Designing a minibinder for a Paenarthrobacter transcriptional regulator

The target is a winged helix-turn-helix transcriptional regulator from Paenarthrobacter, possibly one domain of the full protein.

Target sequence: MGGKIRLEDRECPLSTALGYVGEWWTMLILHDCFDSYSRFDQFQENIGLSSSMLTSRLRVLVEQGLLEKRPYQSNPPRHEYILTEKGRSLRPVLVAMAAWSNSRLDPSERAMILVDSETGMEVEPVLVDRTSGRRVDDQAHAFTAGPAASPAMRARYSARANDGSH

Starting binder, 86 residues: MLSLYERIIASFDREKAANPDENPLDIFLRVAERLEREALASGDNPYVASVMKEGGVSEYEALFLIAESAADALEKRYGRIFSASQ

The two are predicted to dock like this:
């Protein structure tokens, strides 16, 4: 039931992203890793997941290539979990998610904020196009069929392109 | 008396046989969390205590080491288990 995916959902980049970050614990563990936590006991203390949950989730993150498991002790065997380049590339996603949640709060109600490390001032992250510097997280920007789109994906967006009014 | 490790393996085997099309990650988590909760509730699991003593580790770390060992054994037996679902 929950594992059945429509054909167009298989090629959607949001479906791909949710395969990595669609579980609630993923961003919490990755956030700890960005804060330089790397060990099971640190994740347990910070997040409060059970040992079996952490076993399962850390193994998934390693299998996905987001974390690398490194031994640092042999008796007992203990490991660190370190962000890979792929894992580090999720920081903008984490930042955007936290910013969205904080945007629903008065500033005085925010428990964790993103700041400029030099000034200590809270910043408001936005998504911009690298080339133009313009915001792309607004209504002036839209998804459309890409070069690898299936016929179904092309059909989804061809009516909008033919409309010409948007 | 089966150790917590052996109970995780045996319970996974039964659940996998009963649910051949279920995502094995979901089976592992369901089985391991239940048995971990039972071990904590009993307050005196001798296998957990033995791991704590031998390793000089907390109860939660002992449970993590046991779950890790069970996960390794199950992947050897069944292949990949800890792939994220889509």
């Amino acid at each position: 039931m929950g594992g059945k995916i429509r054909l167009e959902d298989r090629e959607c980049p949001l479906s791909t992203a949710l395969g990595y970050v669609g579980e609630w614990w993923t961003m919490l563990i990755l956030h700890d890793c960005f804060d330089s936590y790397s060990r099971f006991d640190q994740f347990q203390e910070n997040i409060g997941l059970s040992s079996s949950m952490l076993t399962s989730r850390l193994r998934v993150l390693v299998e996905q290539g987001l974390l690398e498991k490194r031994p640092y002790q042999s008796n007992p065997p203990r490991h660190e979990y370190i962000l890979t380049e792929k894992g580090r590339s999720l920081r903008p996603v984490l930042v955007a998610m936290a910013a969205w949640s904080n945007s629903r709060l008065d500033p005085s109600e925010r428990a964790m904020i993103l700041v400029d490390s030099e000034t200590g001032m809270e910043v408001e992250p936005v998504l911009v196009d690298r080339t133009s510097g313009r915001r792309v997280d607004d209504q002036a920007h839209a998804f459309t069929a890409g070069p690898a789109a299936s016929p179904a994906m092309r059909a989804r967006y061809s009516a909008r392109a033919n409309d010409g009014s948007h | 008396m089966l150790s917590l490790y052996e109970r995780i393996i045996a319970s996974f085997d039964r659940e996998k046989a009963a649910n051949p099309d279920e995502n094995p990650l979901d089976i592992f988590l369901r089985v391991a969390e239940r048995l971990e909760r039972e071990a904590l509730a009993s307050g005196d699991n001798p296998y957990v205590a033995s791991v704590m003593k031998e390793g000089g580790v907390s109860e939660y770390e002992a449970l993590f080491l046991i779950a890790e060992s069970a996960a390794d054994a199950l992947e050897k037996r069944y292949g990949r288990i800890f792939s994220a679902s889509q």

The target's site includes helix residues F40, Q44, S51 to V60, E63 and Q64, strand residues K69, R78 and Y81, and loop residues E23, S50 and P76. Nothing here was measured: all structures and effects on binding are computed predictions. Each round makes replacements in the best design so far and is judged against it.

1. Problem: What does E68D/S83K do, in the starting binder's helix 4 and terminal loop?

Solution: Predicted affinity is higher, and both replacements are kept. The shorter D68 retains salt bridges to target R59 and K69 and adds a backbone hydrogen bond with R59, though it stops packing on T55. Binder K83, like the serine, only grazes target E63. The aspartate may fit this basic patch better, but its effect is not isolated.

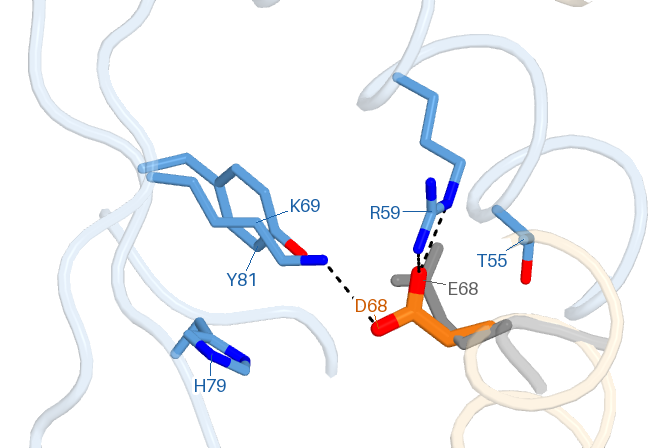
E68D near target T55, R59 and K69, with the old side chain gray, the new one orange and target residues blue. Only one of the repeated predictions is pictured each time, with dashes for its possible hydrogen bonds; a bond that most other predictions lack is treated as absent in the text.

2. Problem: How does L25Y/F82Y fare, placing tyrosines in helix 2 and the terminal loop?

Solution: The modelled interface deteriorates sharply, and the binder cannot be placed reliably. Binder L25 and F82 both lay against target V60, with F82 also covering S56 and R59. Added bulk or hydroxyls may suit this patch poorly, but no dependable structure shows why.

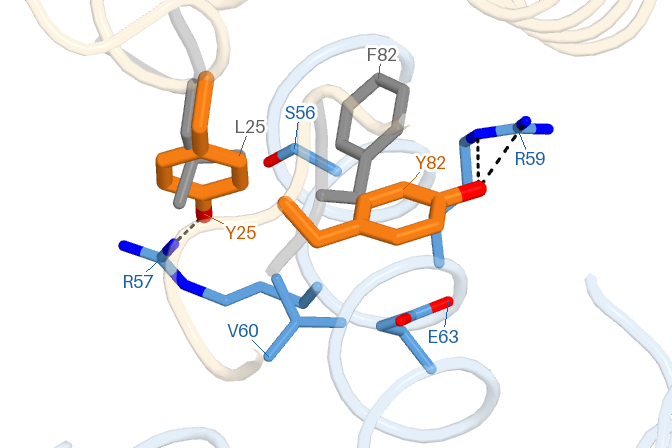
L25Y/F82Y with target S56, R57, R59, V60 and E63.

3. Problem: What follows from E36R/F64W, in helices 2 and 4?

Solution: Predicted binding is greatly reduced. Binder E36 hydrogen-bonded to the backbone of target S51 and S52, which arginine scarcely reaches. Binder W64 gains a hydrogen bond to target T55 but loses the phenylalanine's packing on L54, L58 and Y81. Either loss could matter.

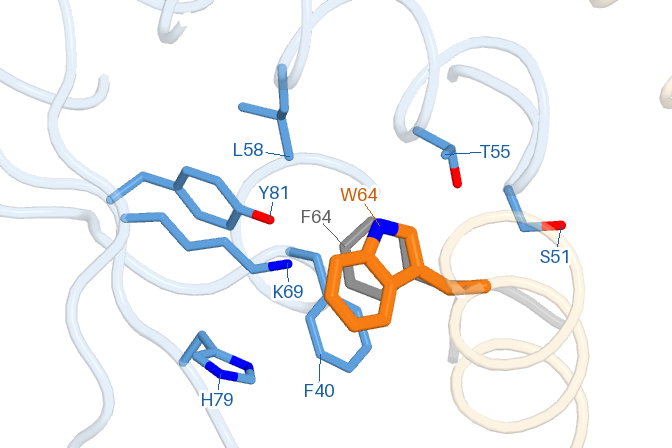
F64W among target F40, T55, L58 and Y81.

4. Problem: What about methionines in helices 2 and 4, E36M/L63M?

Solution: Predicted affinity is much lower. Binder position 63 only brushes target S51 before and after, while M36 gives up the glutamate's hydrogen bonds to S51 and S52. A carboxylate suits backbone amides near the start of a helix, and methionine is probably a poor substitute.

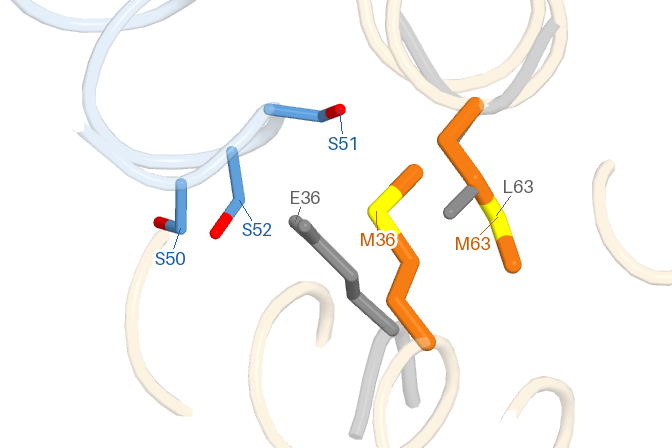
E36M/L63M beside target S50, S51 and S52.

5. Problem: How does the terminal loop respond to R80S/A84L?

Solution: The modelled interface improves, and both replacements carry forward. Binder S80 surrenders arginine's salt bridge to target E63, although binder K83 now rests against that glutamate. Where binder A84 touched target Q64, leucine packs on E23 and V60. Extra nonpolar contact plausibly outweighs the lost ion pair.

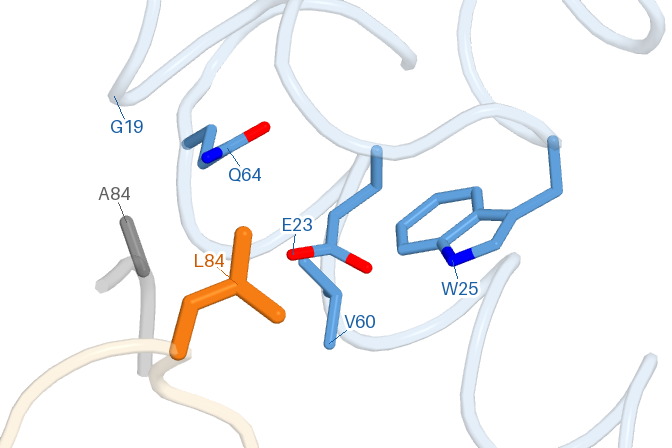
A84L near target E23, V60 and Q64, with the old binder laid onto the new pose.

6. Problem: What is the effect of E36W/Y60R, in helices 2 and 4?

Solution: Predicted binding is reduced by a wide margin. Binder W36 lies against target S50 and S51 without the glutamate's hydrogen bonds. Binder R60 keeps the backbone hydrogen bond to target S51 but trades tyrosine's contact with F40 for Q44. Bulk at 36 seems not to replace polar bonding.

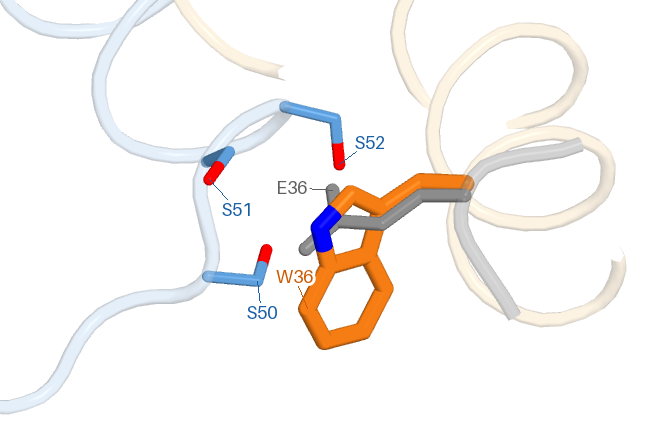
E36W beside target S50, S51 and S52.

7. Problem: What happens with E36R/L84Q, in helix 2 and the terminal loop?

Solution: Predicted affinity is lower. Binder R36 leans on target S50, again without the bonds to S51 and S52. Binder Q84 keeps contact with target E23 and hydrogen-bonds to R57, but leaves V60. The new bond apparently cannot offset these losses.

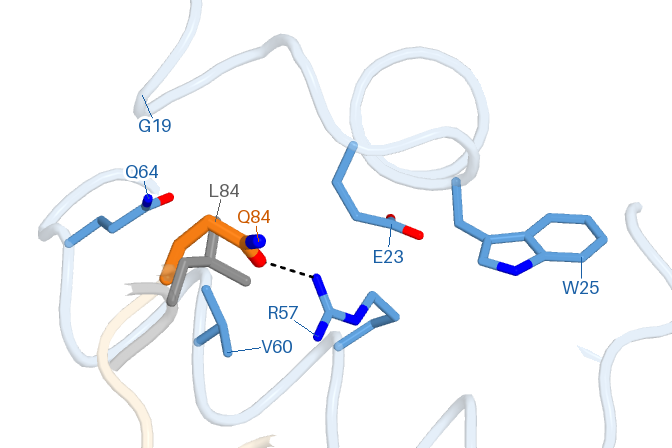
L84Q near target E23, R57 and V60.

8. Problem: Where does F64V/K83Q lead, in helix 4 and the terminal loop?

Solution: The modelled interface deteriorates markedly. Binder V64 touches target F40 and S51 but loses the ring's contacts with T55, L58 and Y81. Binder Q83 stays against target E63 and adds a hydrogen bond, so the underfilled space at 64 is the likelier cause.

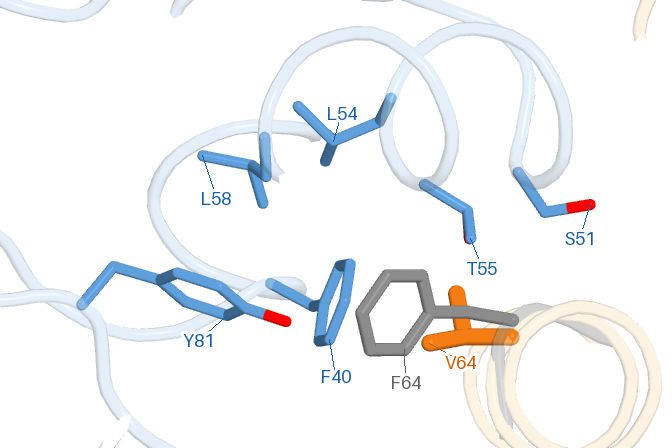
F64V among target F40, S51, T55, L58 and Y81.

9. Problem: What comes of exchanging two helix 4 glutamates, E61L/E75Y?

Solution: Predicted binding is strongly reduced. Binder L61 packs on target F40 and R78 and removes a like-charge approach to D41, but forfeits the salt bridge to R78. Binder Y75 loses the salt bridge to target R59 and hardly meets E63. These arginines appear to prefer acidic partners.

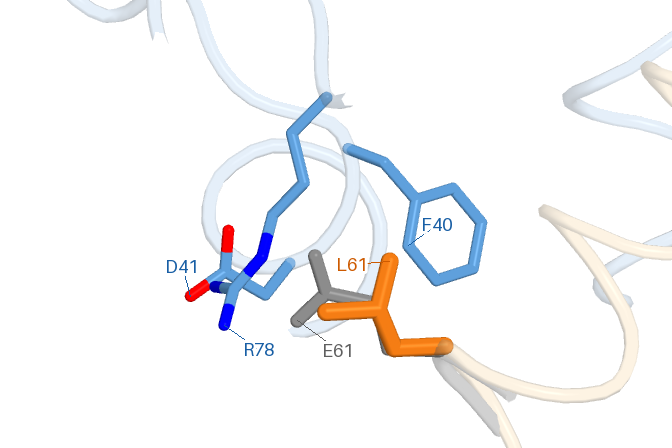
E61L near target F40, D41 and R78.

10. Problem: How does L25E/D68S perform, in helices 2 and 4?

Solution: Predicted affinity is far lower. Binder E25 gains a hydrogen bond to target S56 and a salt bridge to R57, but abandons leucine's packing on V60. Binder S68 hydrogen-bonds to target R59, yet cannot make aspartate's salt bridges to R59 and K69. The new polar contacts seem worth less than those they displace.

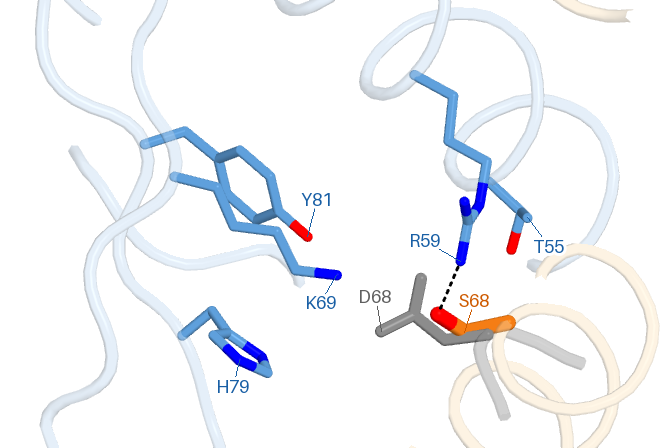
D68S near target T55, R59 and K69.

11. Problem: What does Y60D/A67F do within helix 4?

Solution: Predicted binding is improved, and both replacements are kept. Binder D60 preserves contact with target F40 and the backbone hydrogen bond to S51, and also meets Q44. Binder A67 touched only target T55, whereas phenylalanine spreads across S51, S52 and T55. The ring may fill spare room, though the credit cannot be divided.

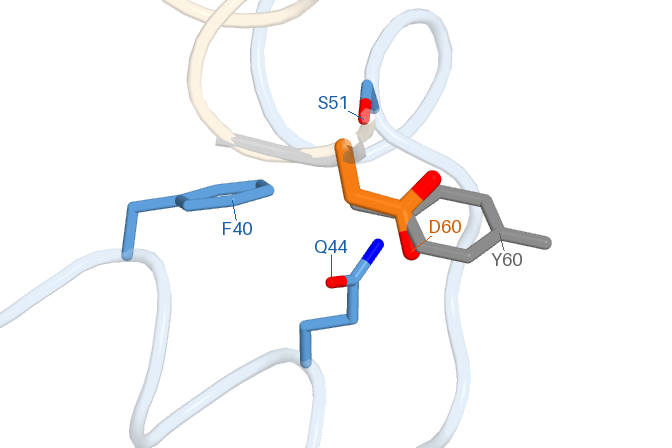
Y60D beside target F40, Q44 and S51.

12. Problem: What results from D68Y/D72A, also in helix 4?

Solution: The modelled interface deteriorates severely, leaving no trustworthy binding arrangement. Both binder aspartates formed salt bridges to target R59, and D68 also paired with K69. Losing those charges is a plausible cause, as is crowding by the tyrosine.

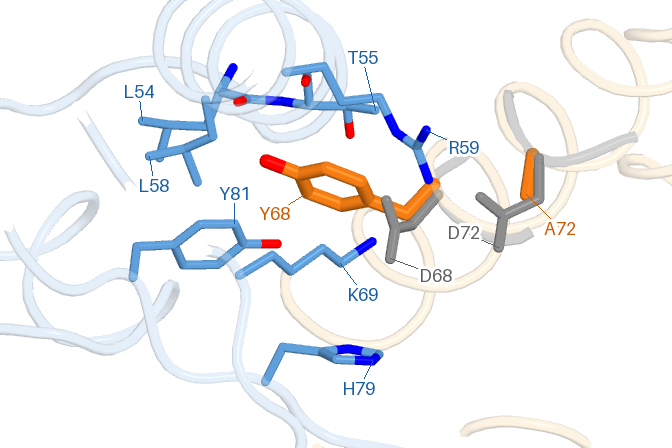
D68Y/D72A near target R59 and K69, with the variant laid onto the earlier design's pose.

13. Problem: How does F28W/V57A compare, in helix 2 and the loop before helix 4?

Solution: Predicted binding is essentially unchanged, so the best design so far stays. Binder W28 retains phenylalanine's packing on target T55 but not on S56. Binder position 57 makes only glancing contact with target R78 either way. New hydrogen bonds from binder G55 to target R78 and binder D60 to target Q44 may balance the lost packing.

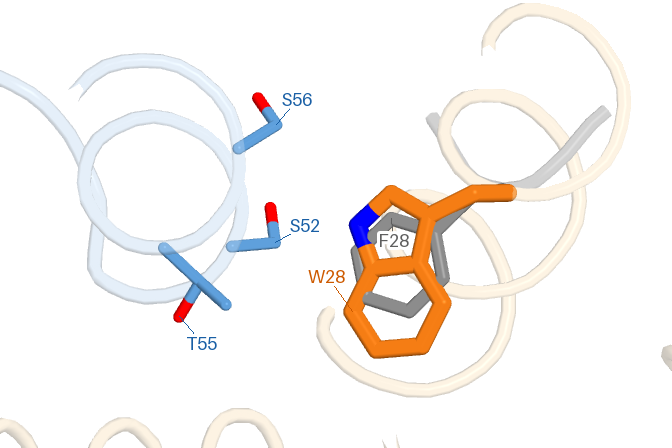
F28W near target S52, T55 and S56.

14. Problem: What about F28L/D60E, in helices 2 and 4?

Solution: Predicted affinity is lower. Binder L28 makes no lasting target contact, whereas phenylalanine covered T55 and S56. The longer binder E60 keeps target Q44 and the backbone bond to S51 but loses F40. Position 28 may need an aromatic ring's reach, though either replacement could be responsible.

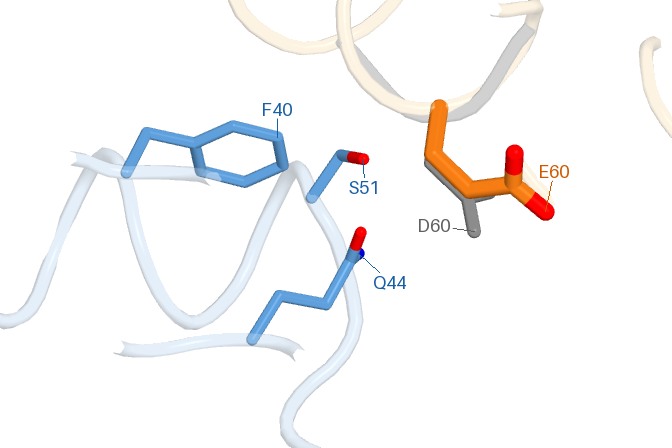
D60E beside target F40, Q44 and S51.

15. Problem: What follows from E61V/F64L, in helix 4?

Solution: The modelled interface deteriorates. Binder V61 touches target R78 without the salt bridge and leaves F40. Binder L64 holds target F40 but not T55, L58 or Y81. Being nonpolar is apparently not enough at either position.

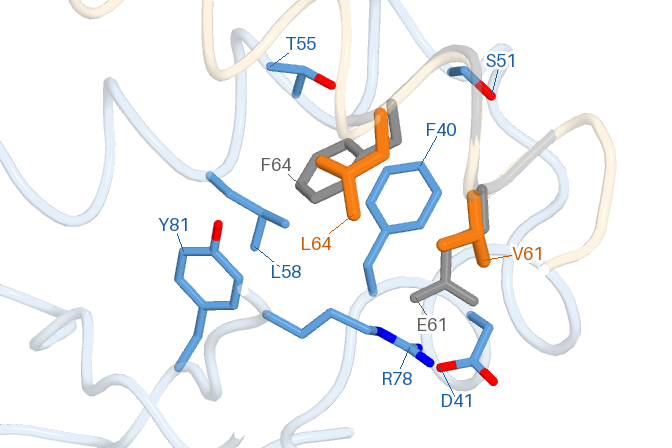
E61V/F64L among target F40, T55, L58, R78 and Y81.

16. Problem: What does V57E/A71E do, adding acids to helix 4 and the preceding loop?

Solution: Predicted binding is greatly reduced. Binder E57 packs on target P76, which valine only skimmed. Binder A71 simply rested on target R59, while glutamate adds a salt bridge there and hydrogen bonds to T55 and S56. These gains do not explain the result. Crowding is possible, since binder F28, L29 and F67 each lose some packing.

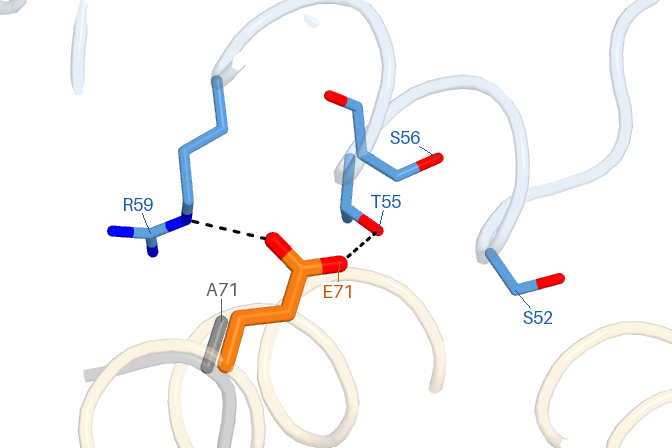
A71E near target T55, S56 and R59.

The best design overall comes from round 11 and carries Y60D/A67F/E68D/R80S/S83K/A84L. Its predicted affinity is much higher than the starting binder's, and its interface is modelled with confidence.

Final sequence: MLSLYERIIASFDREKAANPDENPLDIFLRVAERLEREALASGDNPYVASVMKEGGVSEDEALFLIFDSAADALEKRYGSIFKLSQ

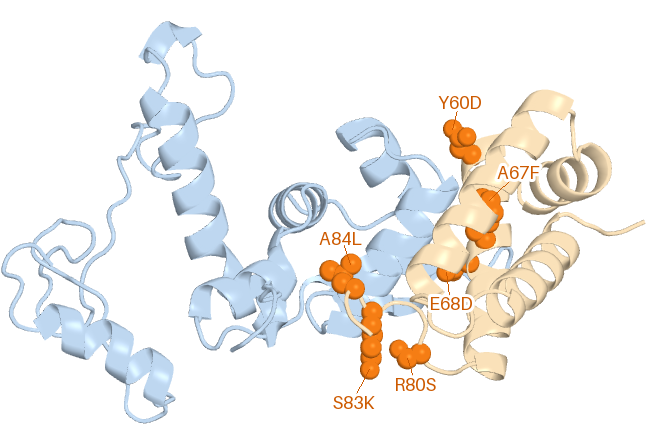
The final complex, with the target pale blue, the binder pale orange and side chains that differ from the start as orange spheres.

Because replacements came in pairs, preferences at single positions remain inferences. The predictions favor a binder with phenylalanine at 64, packed among target F40, T55, L58 and Y81, and aromatic rings at 28 and 67 around target T55. They favor nonpolar binder residues L25, F82 and L84 over target V60.

The favored polar contacts are mostly acidic. Binder E36 hydrogen-bonds to target S50, S51 and S52, and binder E61 pairs with target R78. Binder D68, D72 and E75 surround target R59, with D68 also reaching K69. Binder D60 sits by target F40 and Q44, and binder S80 and K83 meet target E63.

The predictions argue against removing the acids at binder positions 36, 61, 68, 72 and 75, resizing F64, shrinking F28, or making the contacts with target V60 more polar. Extra acids are not automatically helpful, and binder position 71 is probably best left small.